Biochemist: The target is a MerR family transcriptional regulator from Actinomycetes, and the binder is a nanobody.

Target sequence: MRIGELAEATGVSARSLRYYEDQGLLRARRTPAGHRRYTSNDVERVVQIQQLYAAGLCSRVIAELLPCLHAPPQERTGHLQTRLAQERQRLEAAVREAVRARDTLEEVITDFGRP

Starting nanobody: QVQLQESGGGLVQPGGSLRLSCAASGSSLSNIYAGWYRQAPGKQREQVATIIRSGGTEYADSVKGRFTISRDNAKNTVYLQMNSLKPEDTAVYYCNALRRNRGGPLGFSWGQGTQVTVSS

The two are predicted to dock like this:
Amino acid sequence: MRIGELAEATGVSARSLRYYEDQGLLRARRTPAGHRRYTSNDVERVVQIQQLYAAGLCSRVIAELLPCLHAPPQERTGHLQTRLAQERQRLEAAVREAVRARDTLEEVITDFGRP
Amino acid sequence: QVQLQESGGGLVQPGGSLRLSCAASGSSLSNIYAGWYRQAPGKQREQVATIIRSGGTEYADSVKGRFTISRDNAKNTVYLQMNSLKPEDTAVYYCNALRRNRGGPLGFSWGQGTQVTVSS
């Protein structure tokens, strides 16, 4: 499929798709005329990229994780598991901080309501 | 949310045919990517056939010329016509479609699967 068809299939702009290529996350095949071509595997790849960005991961980490997510279990390294655990721990800490901030603001709002 | 329900699986002899259906509810399949996948016991799920909004199709090499994916937008249903079935086609067959939740990430919705068994 062409880049426009991939964009329609995923709802991701062609500009974003080219950005993913620039970041090493997505790779088009080229026709003899030099035109980009994609397959259904690229649709799955774009979905994975979008989900990992939504989880707060940066392009560098995503590029490291994508090849390992498709590797056979015996080829997966403890490095991948350690990286995912570190990112999970970072996000869990951010959630705790956001909850504390919300709770503090709620106390302030309550105090403003006192006579 | 998109709910997908597969039907049409069963037991068939080698060389036989089956037609799988994937009926969607909650959203239209006419504007999105959809596909059929299969998983045999102890194996990884593999792509069988996909169809995009423009009608473009893609097939696994192992099923080219034997299987045909199609879409009926009026019935909001995607089909997989399977001809010249072989024992190697025995698997649970799943359909999927891209889902777009307002404010949420892009993802796939999957059906529960339908068993296809090809044996003499």

Where is the site?

Structural biologist: Numbering sequentially along each chain, it covers helical target residues from Glu5 to Thr10 and from Ser40 to Ala54, plus nearby loop residues such as Gly11 and Thr39. The nanobody's CDR2 meets target Glu5, Glu8 and Ser40, its CDR1 rests near Ala9, and its CDR3 lies across Thr10 and Val47. All the structures and binding outcomes here are computed rather than measured.

Biochemist: What does the nanobody substitution Pro105→Val do?

Structural biologist: Predicted affinity rises, making this the incumbent, the best design so far and the basis for further substitutions. In CDR3, proline rests against target Ala54, while valine reaches Gln51 too. Nanobody Arg100 also gains a hydrogen bond to the target's Gly11 backbone, so removing proline's constraint may let the loop settle better.

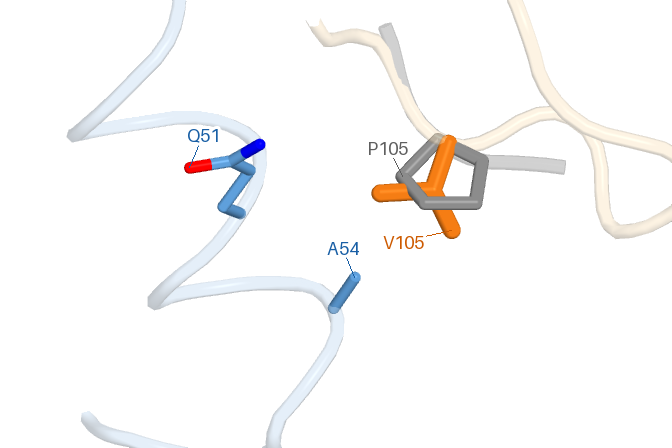
Pro105→Val beside target Gln51 and Ala54, with the old side chain gray, the new one orange and target residues blue. Dashes in these pictures mark polar contacts in a single prediction; only those that persist from model to model count as bonds in the text.

Biochemist: And Gly56→Thr, in CDR2?

Structural biologist: Predicted affinity holds level, so glycine stays. Threonine hydrogen-bonds to target Glu5 where glycine has no lasting contact, but that bond may only repay the cost of displacing water.

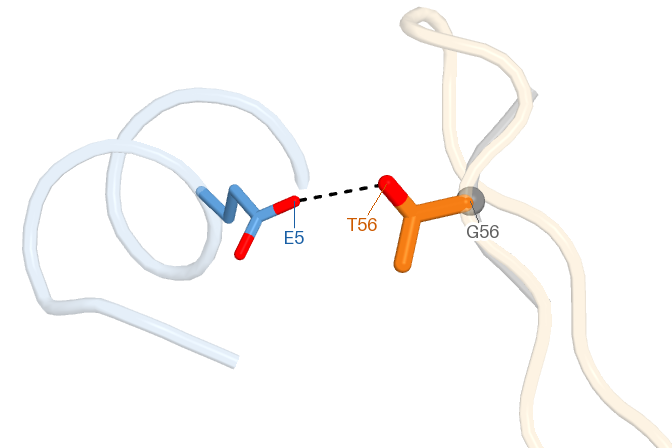
Gly56→Thr beside target Glu5.

Biochemist: What about Ser28→Asn/Ile32→Thr/Gly107→Glu?

Structural biologist: This design raises predicted affinity and becomes the incumbent. CDR1 positions 28 and 32 make no stable contact before or after, and CDR3 position 107 still only grazes target Val47 and Gln51. Nanobody Leu98 gains packing against target Val47, which may help, but no single substitution can take the credit.

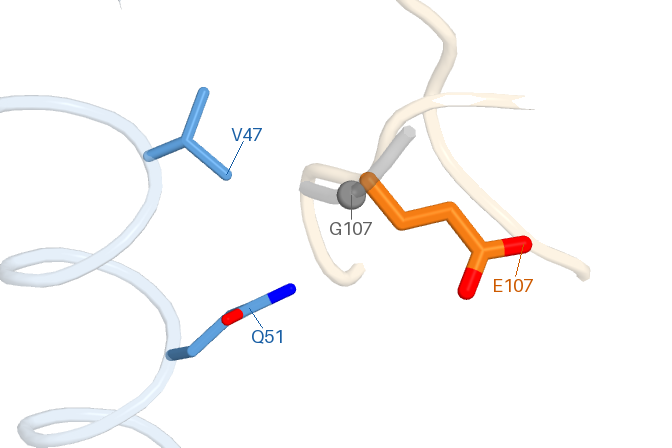
Gly107→Glu near target Val47 and Gln51.

Biochemist: How does Arg53→Ser/Glu58→Phe/Leu98→Arg fare?

Structural biologist: Predicted affinity falls sharply, and no reliable bound arrangement emerges. In the incumbent, CDR2's Arg53 lies against target Glu8, its Glu58 hydrogen-bonds to target Ser40, and CDR3's Leu98 covers target Thr10 and Val47. Phenylalanine cannot supply those side-chain hydrogen bonds, and arginine would bring charge to a largely nonpolar patch, so several causes are plausible.

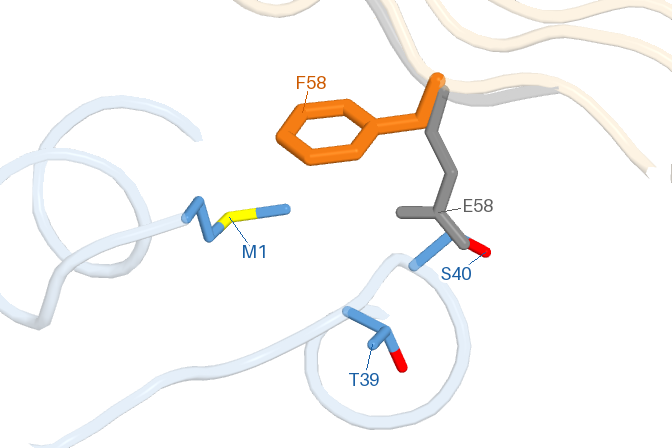
Glu58→Phe overlaid on the incumbent's pose, with target Met1, Thr39 and Ser40.

Biochemist: What does Gly56→Thr do on the present incumbent?

Structural biologist: It leaves predicted affinity about the same and is not kept. Unlike glycine, threonine both touches and hydrogen-bonds to target Glu5, with no evident benefit.

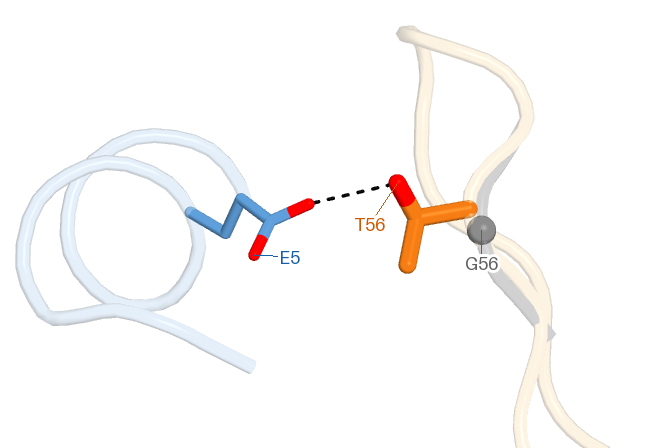
Gly56→Thr with target Glu5.

Biochemist: And Ile52→Val/Leu106→Arg/Glu107→Arg?

Structural biologist: Predicted affinity falls, so the incumbent stands. CDR3's Leu106 nestles against target Thr10, Val47 and Gln50, with its backbone bonded to Gln51. Arginine there shifts toward target Ala9, Thr10 and Gly11, and nanobody Val105 loses target Ala54. In CDR2, position 52 trades target Glu5 for Met1, while nanobody 107 stays marginal. Lost CDR3 packing is a plausible cause.

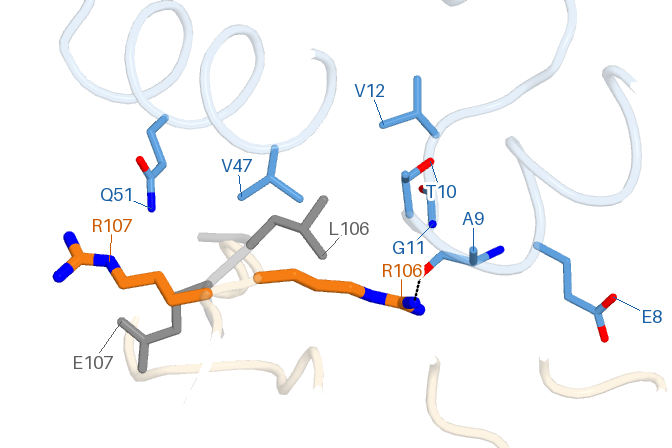
Leu106→Arg/Glu107→Arg near target Ala9, Thr10, Gly11, Val47 and Gln51.

Biochemist: What about Asn28→Asp alone?

Structural biologist: Predicted affinity is essentially unchanged, and asparagine remains. Neither residue engages the target, so the added charge probably sits too far away to matter.

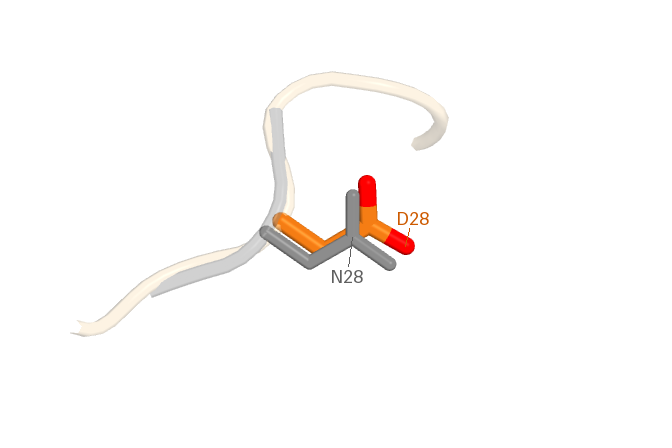
Asn28→Asp, with no target residue close enough to show.

Biochemist: What comes of Leu106→Ala/Glu107→Gly/Phe108→Leu?

Structural biologist: A steep fall in predicted affinity rules it out, and the nanobody cannot be placed with confidence. The incumbent's Leu106 and Phe108 both press on target Val47, and the ring also meets target Glu44. Shrinking both probably strips away nonpolar packing, while glycine may loosen CDR3.

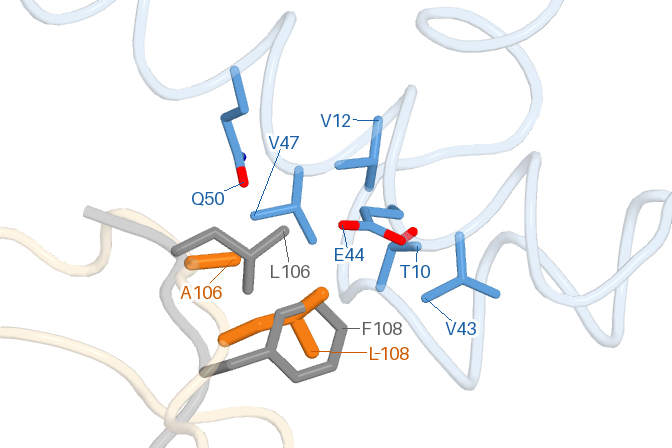
Leu106→Ala/Phe108→Leu with target Thr10, Glu44, Val47 and Gln50.

Biochemist: And Asn28→Ile/Thr32→Leu/Gly56→Val?

Structural biologist: Predicted affinity barely moves, leaving the incumbent in place. None of the three has a regular contact beforehand. Now Leu32 brushes target residues Glu8 to Gly11, Val56 leans on target Glu5, and Ile28 stays clear. Nanobody Ile52 and Ser54 also gain contacts with target Glu8, so a busier interface need not be a better one.

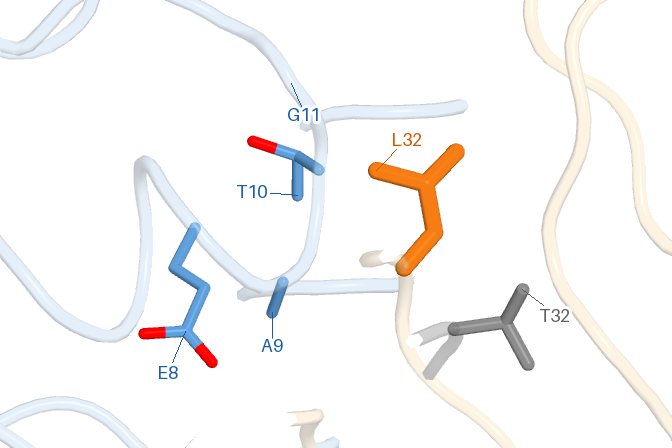
Thr32→Leu beside target Glu8, Ala9, Thr10 and Gly11.

Biochemist: How about Tyr33→Gln/Thr50→Ser/Leu106→Ile?

Structural biologist: Predicted affinity falls a long way, and the design is dropped. CDR1's Tyr33 spans target Ala9 and Val43, whereas glutamine keeps only Ala9. CDR2 position 50 skims target Ser40 either way. Ile106 retains leucine's packing and adds target Val46, but loses the backbone bond to Gln51. Losing that bond or the aromatic ring could matter.

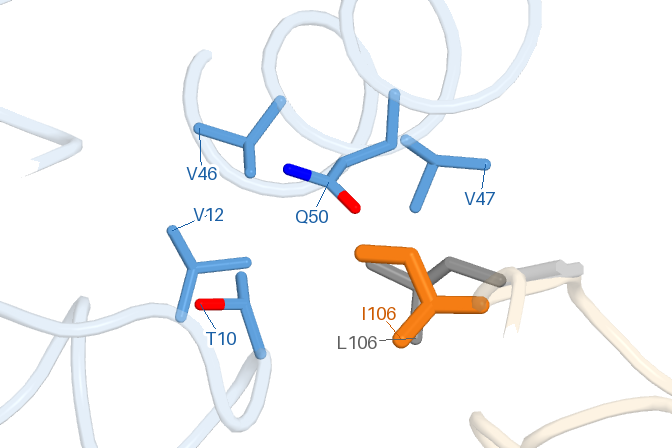
Leu106→Ile among target Thr10, Val12, Val46, Val47 and Gln50.

Biochemist: What does Ser54→Asn/Leu98→Trp/Arg100→Tyr give?

Structural biologist: A large fall in predicted affinity, with no dependable model of the complex, so nothing is kept. Tryptophan may be too bulky for Leu98's place against target Thr10 and Val47, and tyrosine may not reproduce Arg100's bond to target Gly11. CDR2's Ser54 has only glancing contact beforehand.

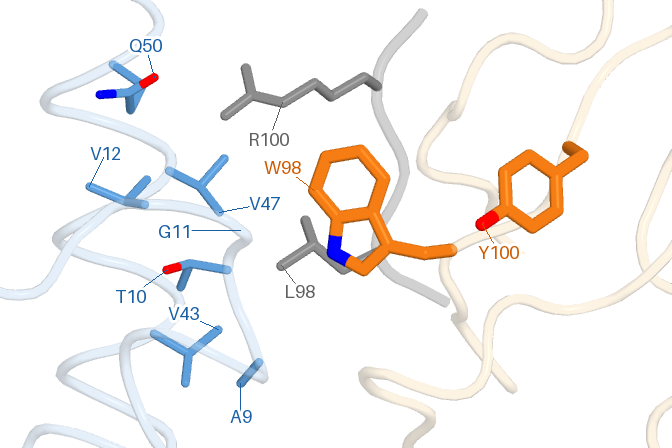
Leu98→Trp/Arg100→Tyr overlaid on the incumbent's pose, near target Thr10, Gly11 and Val47.

Biochemist: And Thr32→Leu/Ala34→Thr/Gly103→Tyr?

Structural biologist: Predicted affinity rises, and all three pass into the new incumbent. None of these positions, two in CDR1 and one in CDR3, holds a target contact before or after. Elsewhere, framework Gln47 gains packing on target Ser40, and nanobody Ser54 gains a hydrogen bond to target Glu8. The effect may come through loop shape, but the contacts do not settle it.

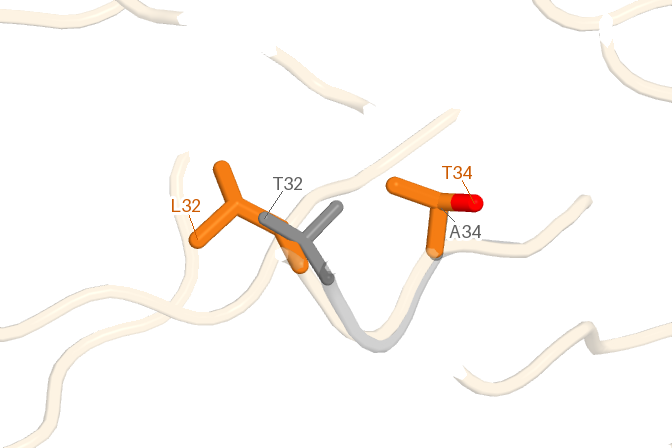
Thr32→Leu/Ala34→Thr, with no target residue near enough to draw.

Biochemist: What happens with Ile52→Val/Arg53→Asn/Leu98→Tyr?

Structural biologist: Predicted affinity falls heavily, and the binding geometry is uncertain. The incumbent, which stays, sets Ile52 against target Glu5 and Glu8, and Arg53 against that same Glu8. Shorter side chains may lose this coverage, while tyrosine at 98 may crowd target Thr10 and Val47.

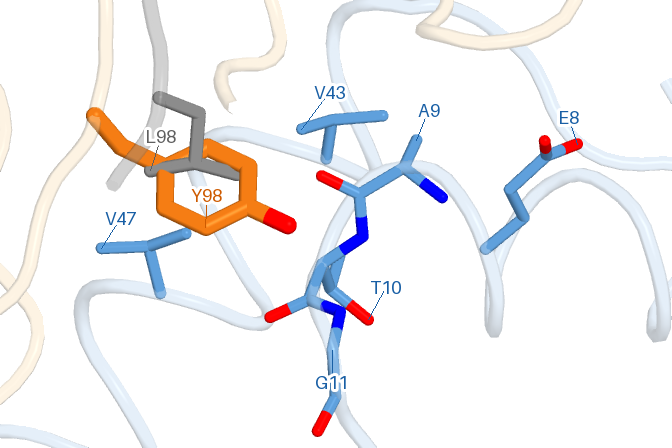
Leu98→Tyr near target Thr10, Val43 and Val47.

Biochemist: And Ser54→His/Glu58→Asp/Val105→Asp?

Structural biologist: Predicted affinity falls far below the incumbent's. His54 keeps a hydrogen bond to target Glu8, but nanobody positions 53 and 54 lose their backbone bonds to it, although Arg53 gains a salt bridge. Asp58, a carbon shorter than glutamate, loses the hydrogen bonds to target Ser40. Asp105 gives up valine's packing on target Gln51 and scarcely reaches Ala54. Both reach and nonpolar surface may count.

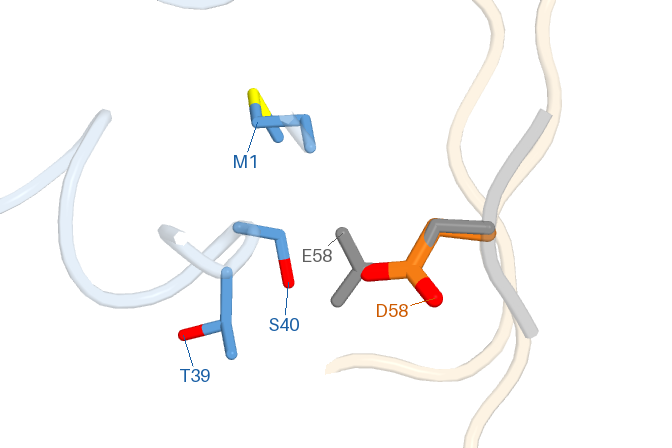
Glu58→Asp beside target Met1, Thr39 and Ser40.

Biochemist: How does Gly56→Thr behave in this background?

Structural biologist: Predicted affinity again stays level, and glycine is retained. Threonine adds packing and a hydrogen bond at target Glu5, suggesting that this contact is easy to make but worth little.

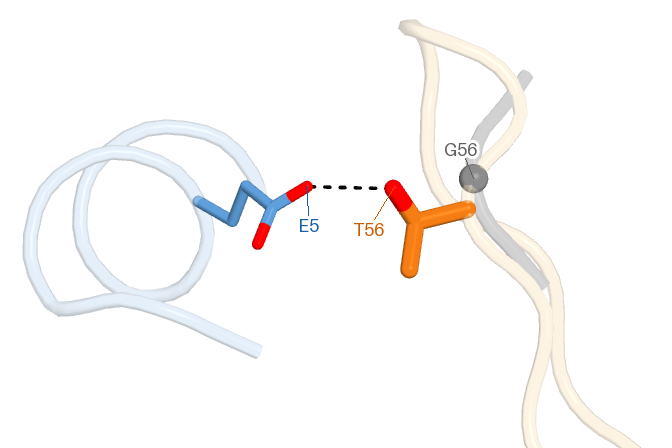
Gly56→Thr next to target Glu5.

Biochemist: What about Leu106→Arg by itself?

Structural biologist: Predicted affinity falls, so leucine stays. Arginine keeps contact with target Thr10 and bonds to its backbone, but abandons Val47, Gln50 and Gln51. Nanobody Leu98 also loses target Thr10. The likely lesson is that a charged side chain's hydrogen bond cannot replace nonpolar packing here.

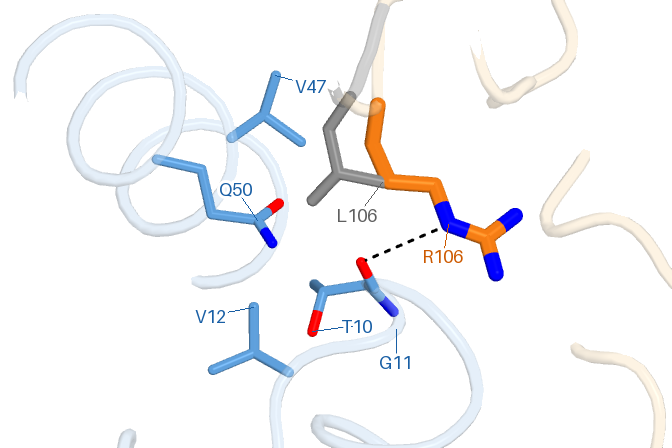
Leu106→Arg with target Thr10, Gly11, Val12, Val47 and Gln50.

Biochemist: And Leu106→Ile by itself?

Structural biologist: There is no real change in predicted affinity, and the incumbent remains. Isoleucine preserves leucine's contacts, including the backbone bond to target Gln51, and adds target Val46. That points toward Tyr33→Gln or Thr50→Ser in the earlier combined design, though the background differs.

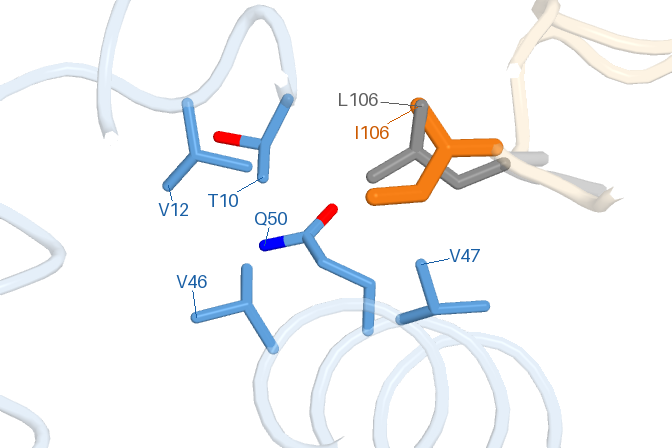
Leu106→Ile beside target Thr10, Val46, Val47 and Gln50.

Biochemist: How does Tyr33→Leu/Ile52→Arg/Ser54→Tyr do?

Structural biologist: Its predicted affinity falls, and it is set aside. Arg52 adds salt bridges to target Glu5 and Glu8, but Leu33 loses target Val43, and Tyr54 exchanges a side-chain hydrogen bond to target Glu8 for packing. Framework Tyr37 loses its bond to target Glu44, and nanobody Glu58 approaches the like-charged target Glu5. These costs apparently outweigh the new charge pairs.

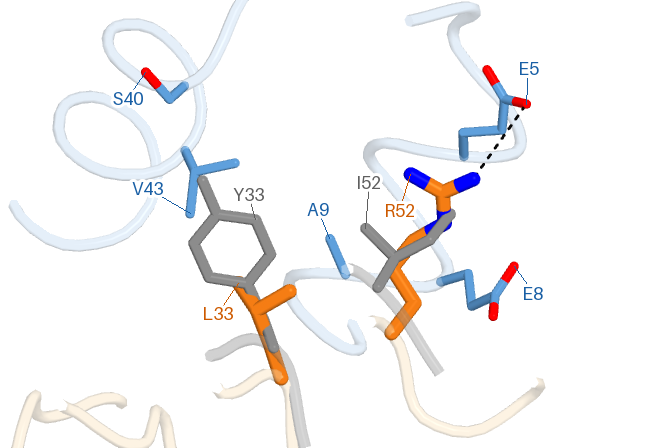
Tyr33→Leu/Ile52→Arg with target Glu5, Glu8, Ala9, Ser40 and Val43.

Biochemist: And Arg53→Asn/Leu98→Arg/Phe108→Tyr?

Structural biologist: Predicted affinity falls sharply, with no trustworthy placement on the target. The incumbent's residues here cover target Glu8, Thr10, Glu44 and Val47. Adding a charge and a hydroxyl near that valine may be costly, but the three effects cannot be separated.

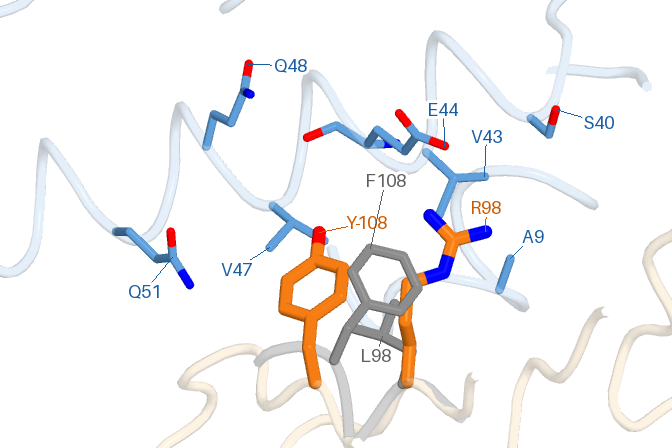
Leu98→Arg/Phe108→Tyr overlaid on the incumbent's pose, near target Val43, Glu44 and Val47.

Biochemist: Which design is best overall?

Structural biologist: The incumbent carrying Ser28→Asn/Ile32→Leu/Ala34→Thr/Gly103→Tyr/Pro105→Val/Gly107→Glu. Its predicted affinity is far above the starting nanobody's, and its interface is modelled with moderate confidence.

Final nanobody: QVQLQESGGGLVQPGGSLRLSCAASGSNLSNLYTGWYRQAPGKQREQVATIIRSGGTEYADSVKGRFTISRDNAKNTVYLQMNSLKPEDTAVYYCNALRRNRYGVLEFSWGQGTQVTVSS

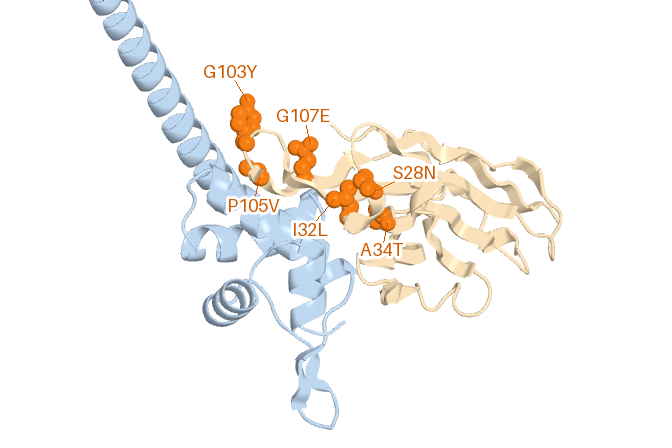
The final complex, with the target pale blue, the nanobody pale orange and side chains that differ from the start as orange spheres.

Biochemist: So what does this target want from a binder?

Structural biologist: The predictions favor a nonpolar CDR3 face over target Thr10, Val47 and Ala54, built from Leu98, Val105, leucine or isoleucine at 106, and Phe108. Around it, they favor an aromatic Tyr33 against target Ala9 and Val43, Ile52 and Arg53 packed on target Glu8, and Ser54 hydrogen-bonded to it. Glu58 has the length to bond to target Ser40, while Arg100 bonds to target Gly11 and Tyr37 to target Glu44.

They disfavor arginine at nanobody 106. They also disfavor designs that put charged or aromatic residues at 98, remove the ring at 33 or shorten 53 or 58, although those substitutions only appear in combination. Extra contacts from position 56 to target Glu5 bring no predicted gain, so preserving the nonpolar center and its surrounding hydrogen bonds appears to matter more.